# Nanobody variants against a DUF4214 domain-containing protein

The target is a DUF4214 domain-containing protein from Thermotogales.

Target sequence: MEELKAIASACITDNRIYEIVYTISRMSEGDLQNFRSKVVGYFMARNSPEDMEAYKFYKIILEDENAKKVLELYEEIKNRKGQ

Starting nanobody, numbered sequentially along the chain: QVQLVESGGGLVQPGGSLRLSCAASGFTIGSNEGIMIGWFRQAPGQGLEAVAAILVSTNFKYYADSVKGRFTISRDNSKNTLYLQMNSLRAEDTAVYYCAAKEYYDDDSGILKTYWGQGTLVTVSS

Computed backbone of the complex, before any changes:
Amino acid sequence: MEELKAIASACITDNRIYEIVYTISRMSEGDLQNFRSKVVGYFMARNSPEDMEAYKFYKIILEDENAKKVLELYEEIKNRKGQ
Amino acid sequence: QVQLVESGGGLVQPGGSLRLSCAASGFTIGSNEGIMIGWFRQAPGQGLEAVAAILVSTNFKYYADSVKGRFTISRDNSKNTLYLQMNSLRAEDTAVYYCAAKEYYDDDSGILKTYWGQGTLVTVSS
């Protein structure tokens, strides 16, 4: 829950994060499984410290329906600020 | 201290099968979040290629396109052992196969540690 709220807040301030979350949220089950596989392969081959933040992000956002939950939180935050 | 020991390599004819094992000590394959474990290979004169991997906490699995449908990665948590079942072997699968574990710590360190086995040779030849 805290991690999802943090990502939703990041979506407010960084449109690149929003677009990634939105893209993942629209994936079919098959496309999501394929993307999960690609993410594992990418990070298995990497040794850079800057990859740690990206790894943490993708681990969270690719589990369950978390991308959709983040977008729900994003809309809640955005609607409150718009008022 | 983390150790990874591979076994199961050998000489096999094209179309054959082998099962590689990677026995781990110094960490627990089935209980540690932030661990990714898998198999790399290096053919003569080539660089390392990631073959298959598991993100332990989620069970998300990766396979290289060259091995999809032929290789299966699995683990036995009670034996703290990773496996690679290799079916329908081809000459181009000839390589030294390495077990590797990566720890992605869930703290502020940002340090990535990779542990390697010594490798096991697989030769696919008539």

All structures and outcomes here are computed predictions, and none is a laboratory measurement.

## Side chains in CDR2 and CDR3

The first variant makes two mutations in the starting nanobody, our initial baseline: F60V and L112A. Binder F60, in CDR2, lies against target R36, L62 and E63, while binder L112, in CDR3, touches target N47.

Computed binding goes down. V60 keeps target R36 but trades L62 and E63 for S37 and V40, and A112 meets target M52. Nearby, binder L55 shifts from target Y55 to V40, and binder T58 loses target E63. The smaller side chains probably cannot reach their former partners, although we cannot divide the loss between the two mutations.

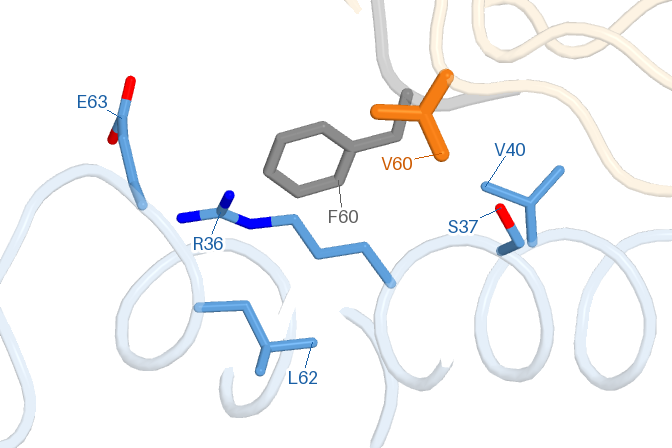
F60V beside target R36, S37, V40, L62 and E63, with the old side chain in gray, the new one in orange and target residues in blue. The close-ups each come from a single predicted structure, whose polar contacts are dashed; only those that persist from model to model count as bonds in the text.

Again from the starting design, F60Y adds a hydroxyl to the ring that rests against target R36, L62 and E63. Predicted affinity is lower. Y60 touches and hydrogen-bonds to R36, but the contacts with L62 and E63 are gone. Accommodating the polar group may draw the ring away from those residues, at a cost the hydrogen bond does not repay.

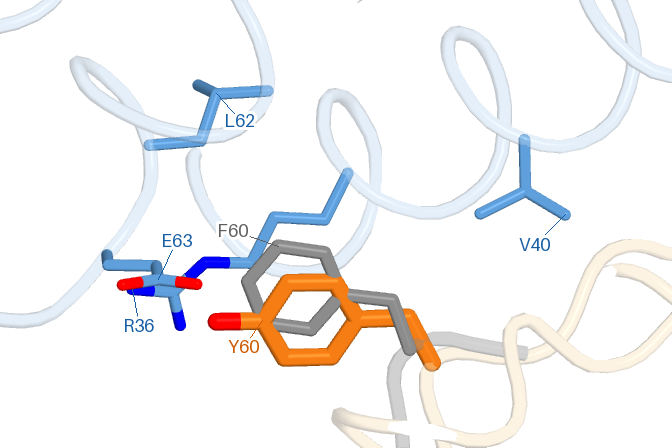
F60Y with target R36, V40, L62 and E63.

## CDR1 beside target Y55 and K59

G34D and I35L come together in CDR1. Binder G34 only grazes target Y55 and K59, and binder I35 has no consistent contact with the target.

The modelled interface improves, and both mutations enter the baseline. D34 forms a hydrogen bond with target Y55 and a salt bridge with K59, and binder E33 gains a backbone hydrogen bond to that lysine. L35 still has no regular partner on the target. Placing a carboxylate beside a positive charge is the likelier explanation, but neither mutation is tested alone.

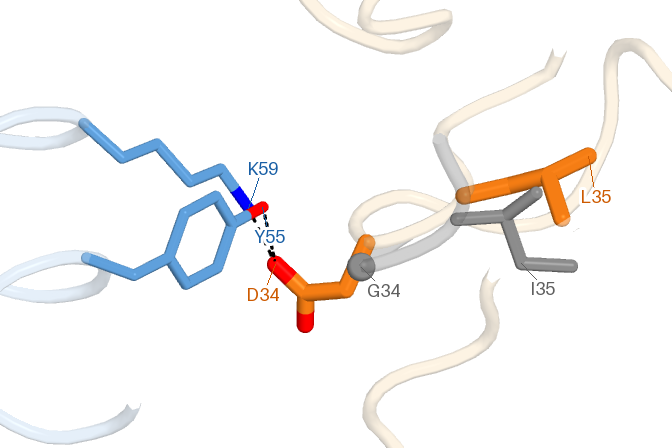
G34D and I35L with target Y55 and K59.

## Aromatic positions in CDR2 and CDR3

F60T puts a small, polar, branched residue in place of the ring that spans target R36, L62 and E63. The interface deteriorates in the model. T60 reaches only target R36 and V40. Binder L55 again moves from target Y55 to V40, and CDR1 loses its hydrogen bonds to target Y55 and K59, although binder T114 gains one to target N47. Removing the ring seems to disturb contacts well beyond its own site.

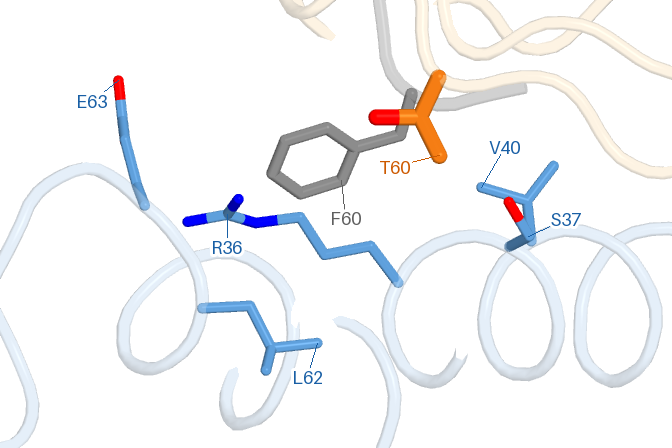
F60T among target R36, S37, V40, L62 and E63.

In CDR3, Y104R replaces a tyrosine that sits against target M52 and Y55. This variant has lower predicted affinity than the baseline. R104 holds on to M52, loses Y55 and brings its positive charge close to target K56. The hydrogen bond from binder D34 to target Y55 also disappears, as does the contact of binder L112 with target N47. Charge repulsion and lost aromatic packing may both contribute.

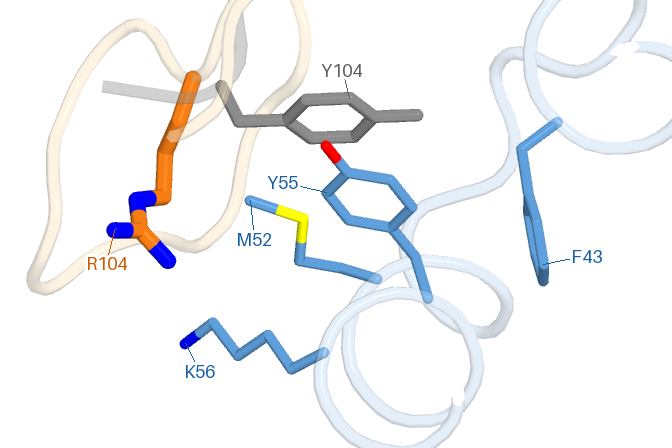
Y104R with target F43, M52, Y55 and K56.

Y104N exchanges the same ring, next to target M52 and Y55, for a short, neutral amide. Computed binding falls. N104 makes only a glancing contact with target K56. Binder D34 now bonds to target Y55 through the backbone instead, binder L55 picks up target K59, and binder L112 loses target N47. Since asparagine brings no charge, the missing ring is probably enough to cause a loss.

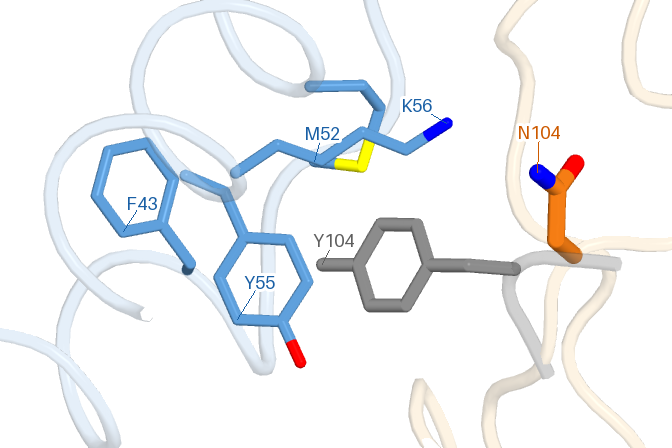
Y104N with target F43, M52, Y55 and K56.

Y104F removes only the hydroxyl from the tyrosine facing target M52 and Y55. Predicted affinity is essentially unchanged, and the baseline keeps Y104. F104 preserves both contacts, though binder E33 loses its backbone hydrogen bond to target K59. Taken together, these substitutions suggest that the ring does the work at this position and the hydroxyl adds little.

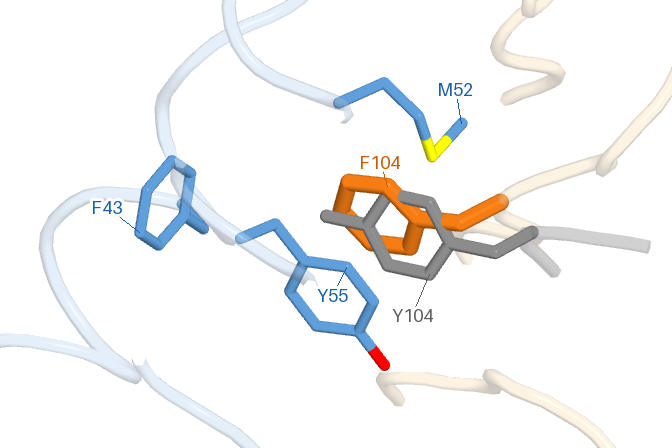
Y104F beside target F43, M52 and Y55.

The next variant combines F60Y with K102F. Binder F60 contacts target R36, L62 and E63. Binder K102, in CDR3, lies along target M44 and hydrogen-bonds to the backbone of target R46.

Computed binding drops sharply, and the nanobody can no longer be placed reliably, so there are no new contacts to read. Phenylalanine cannot donate the hydrogen bond that lysine supplies. F60Y alone causes a milder loss on the starting design, which suggests that K102F adds to the damage, though it is never tested separately.

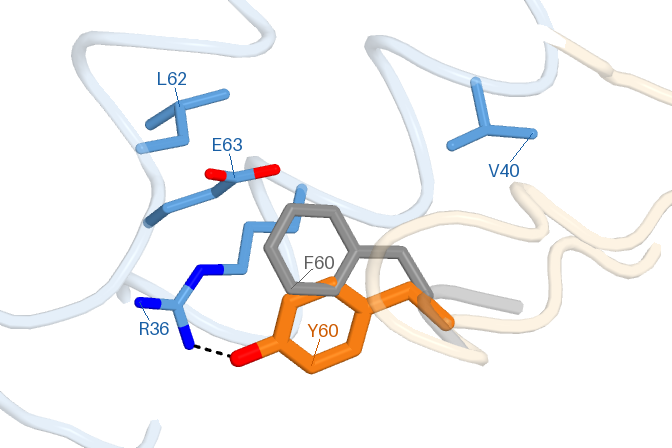
F60Y, from the variant that also carries K102F, with target R36, V40, L62 and E63.

## The surface around target M44 and Y55

M36L changes a CDR1 methionine nestled against target F43, M44 and Y55. Predicted affinity is higher, and M36L joins G34D and I35L in the baseline.

L36 touches the same residues, so its own contacts do not explain the gain. Around it, binder D34 adds a salt bridge to target K56 and exchanges its hydrogen bond to Y55 for a backbone one, while binder L55 gains target K59. Leucine is about as large as methionine but less flexible, and it may settle CDR1 more firmly on this hydrophobic patch.

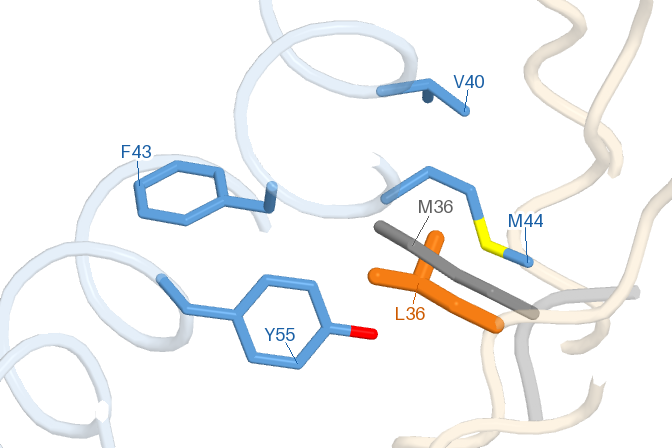
M36L with target V40, F43, M44 and Y55.

D34I and Y104F are now made together. Binder D34 rests against target Y55, shares a backbone hydrogen bond with it and forms salt bridges with K56 and K59. Binder Y104 contacts target M52 and Y55.

The modelled interface deteriorates severely, leaving no trustworthy arrangement of the two proteins. Because Y104F alone is neutral on the previous baseline, suspicion falls on D34I. A hydrocarbon side chain offers the target's lysines no countercharge.

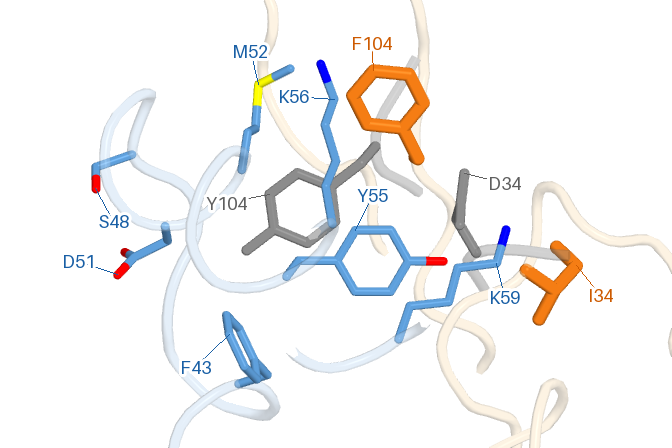
D34I and Y104F with target F43, M52, Y55, K56, K59 and nearby residues.

Another pair is D34S and L55K. Binder D34 engages target Y55, K56 and K59, and binder L55, in CDR2, lies against target V40, Y55 and K59. Predicted affinity is far lower, and the binding geometry is uncertain. Together the mutations remove a negative charge and add a positive one near target K59, while giving up a hydrophobic side chain. Either mutation, or both, could account for the loss.

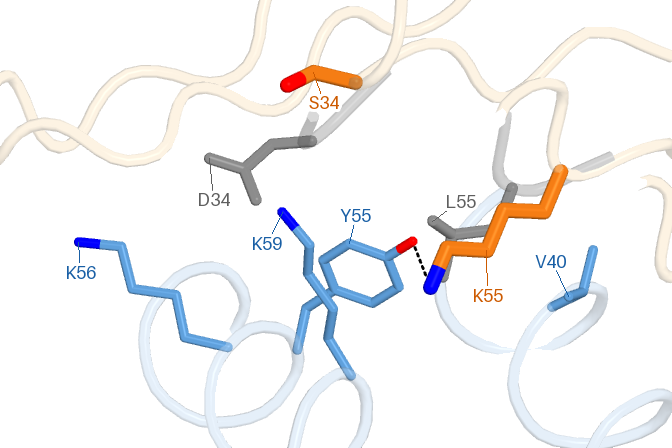
D34S and L55K with target V40, Y55, K56 and K59.

## CDR2 packing and neighbouring loop positions

F60I substitutes a branched aliphatic side chain for the ring touching target R36, L62 and E63. Computed binding goes down. I60 contacts target R36 and V40, binder D34 loses its salt bridge to target K56, and binder L112 loses target P49. Hydrophobicity alone appears insufficient here. Valine, tyrosine, threonine and isoleucine all give up target L62 and E63, so phenylalanine's advantage probably lies in reaching them.

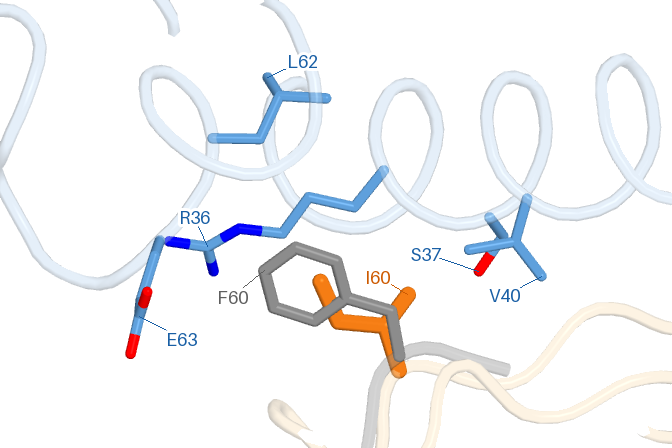
F60I among target R36, S37, V40, L62 and E63.

A100L and G110I enlarge two small CDR3 residues. Binder A100 lightly touches target M44, and binder G110 just brushes target P49 and M52. The result is a large fall in predicted affinity, with no dependable model of the complex. Leucine may be too bulky for the space at position 100, or isoleucine may restrict a loop shape that glycine allows. This variant cannot distinguish between those possibilities.

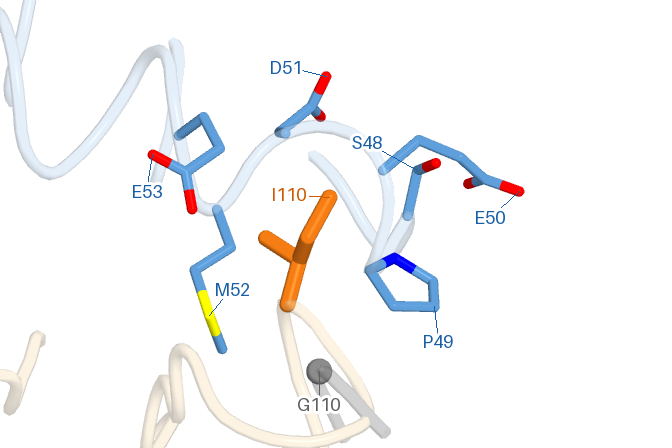
G110I, overlaid on the baseline's pose, with target residues S48 through E53.

L55F introduces an aromatic ring where the binder's leucine meets target V40, Y55 and K59. The modelled interface deteriorates. F55 keeps V40 and Y55 and reaches target V39, but loses K59. Binder D34 loses its backbone hydrogen bond to target Y55, while binder D106 gains contact with target K56. The larger ring may nudge the neighbouring CDR1 out of its preferred position.

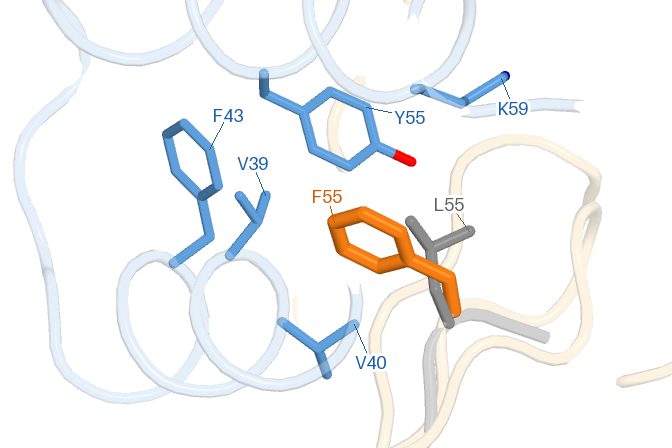
L55F with target V39, V40, F43, Y55 and K59.

## Loop positions facing the helix around target Y55

D34Q and I37K both alter CDR1. Binder D34 contacts target Y55 and pairs with K56 and K59, whereas binder I37 has only marginal contact with target M44. Computed binding goes down steeply, and the nanobody's position is too uncertain to assign contacts. Glutamine cannot replace aspartate's salt bridges, and lysine may put a charge where the nanobody's fold needs a hydrophobic residue. Their separate effects remain unknown.

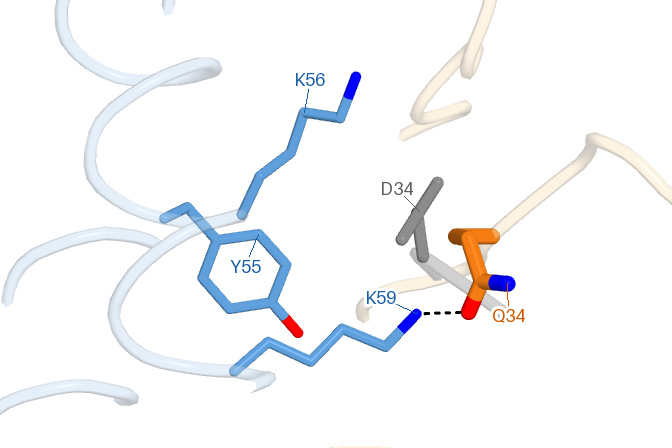
D34Q beside target Y55, K56 and K59.

G110R places a long, positively charged side chain in CDR3, where glycine only skims target P49 and M52. Computed binding goes up, and the mutation is kept. R110 lies against target M52 and E53 and forms a salt bridge with E53. Arginine probably suits this site because its aliphatic stem can cover the methionine while its charged tip pairs with the glutamate.

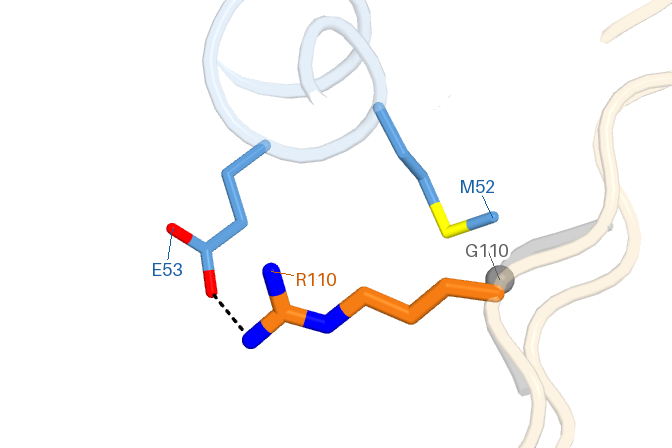
G110R with target M52 and E53.

## The interface as a whole

The best design of the series carries G34D, I35L, M36L and G110R, and its predicted affinity is far higher than that of the start. Its interface is modelled with confidence, though whether it really binds is unknown.

Final sequence: QVQLVESGGGLVQPGGSLRLSCAASGFTIGSNEDLLIGWFRQAPGQGLEAVAAILVSTNFKYYADSVKGRFTISRDNSKNTLYLQMNSLRAEDTAVYYCAAKEYYDDDSRILKTYWGQGTLVTVSS

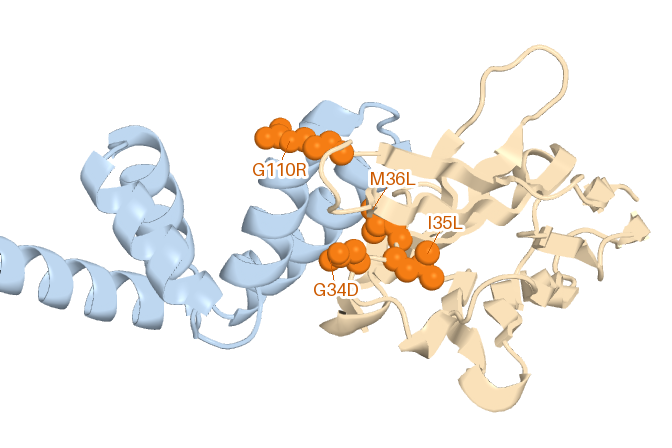
The whole final complex, with the target in pale blue, the binder in pale orange and the side chains that differ from the start as orange spheres.

The predictions favor a closely fitted hydrophobic centre over target V40, F43, M44 and Y55. Leucine does better than methionine at binder position 36 and better than phenylalanine at position 55. Binder F40, A53 and Y62 also cover this surface, but are never varied. On either side, the models prefer aromatic rings: phenylalanine at binder position 60, spanning target R36, L62 and E63, and tyrosine or phenylalanine at binder position 104, against target M52 and Y55.

Around that centre, the predictions favor complementary charges. Binder D34 pairs with target K56 and K59, binder D106 with target K56, and binder R110 with target E53. Binder K102 supplies hydrogen bonds to the target loop at R46 and N47, and binder L112 lies along the same loop.

The predictions argue against shrinking binder F60 or giving it a hydroxyl, replacing the ring at 104 with a polar or positive side chain, and putting a bulky ring at 55. Paired mutations give less specific warnings against removing the acid at binder position 34, introducing lysine at 37 or 55, replacing K102 with phenylalanine, and adding hydrophobic bulk at 100 and 110 together.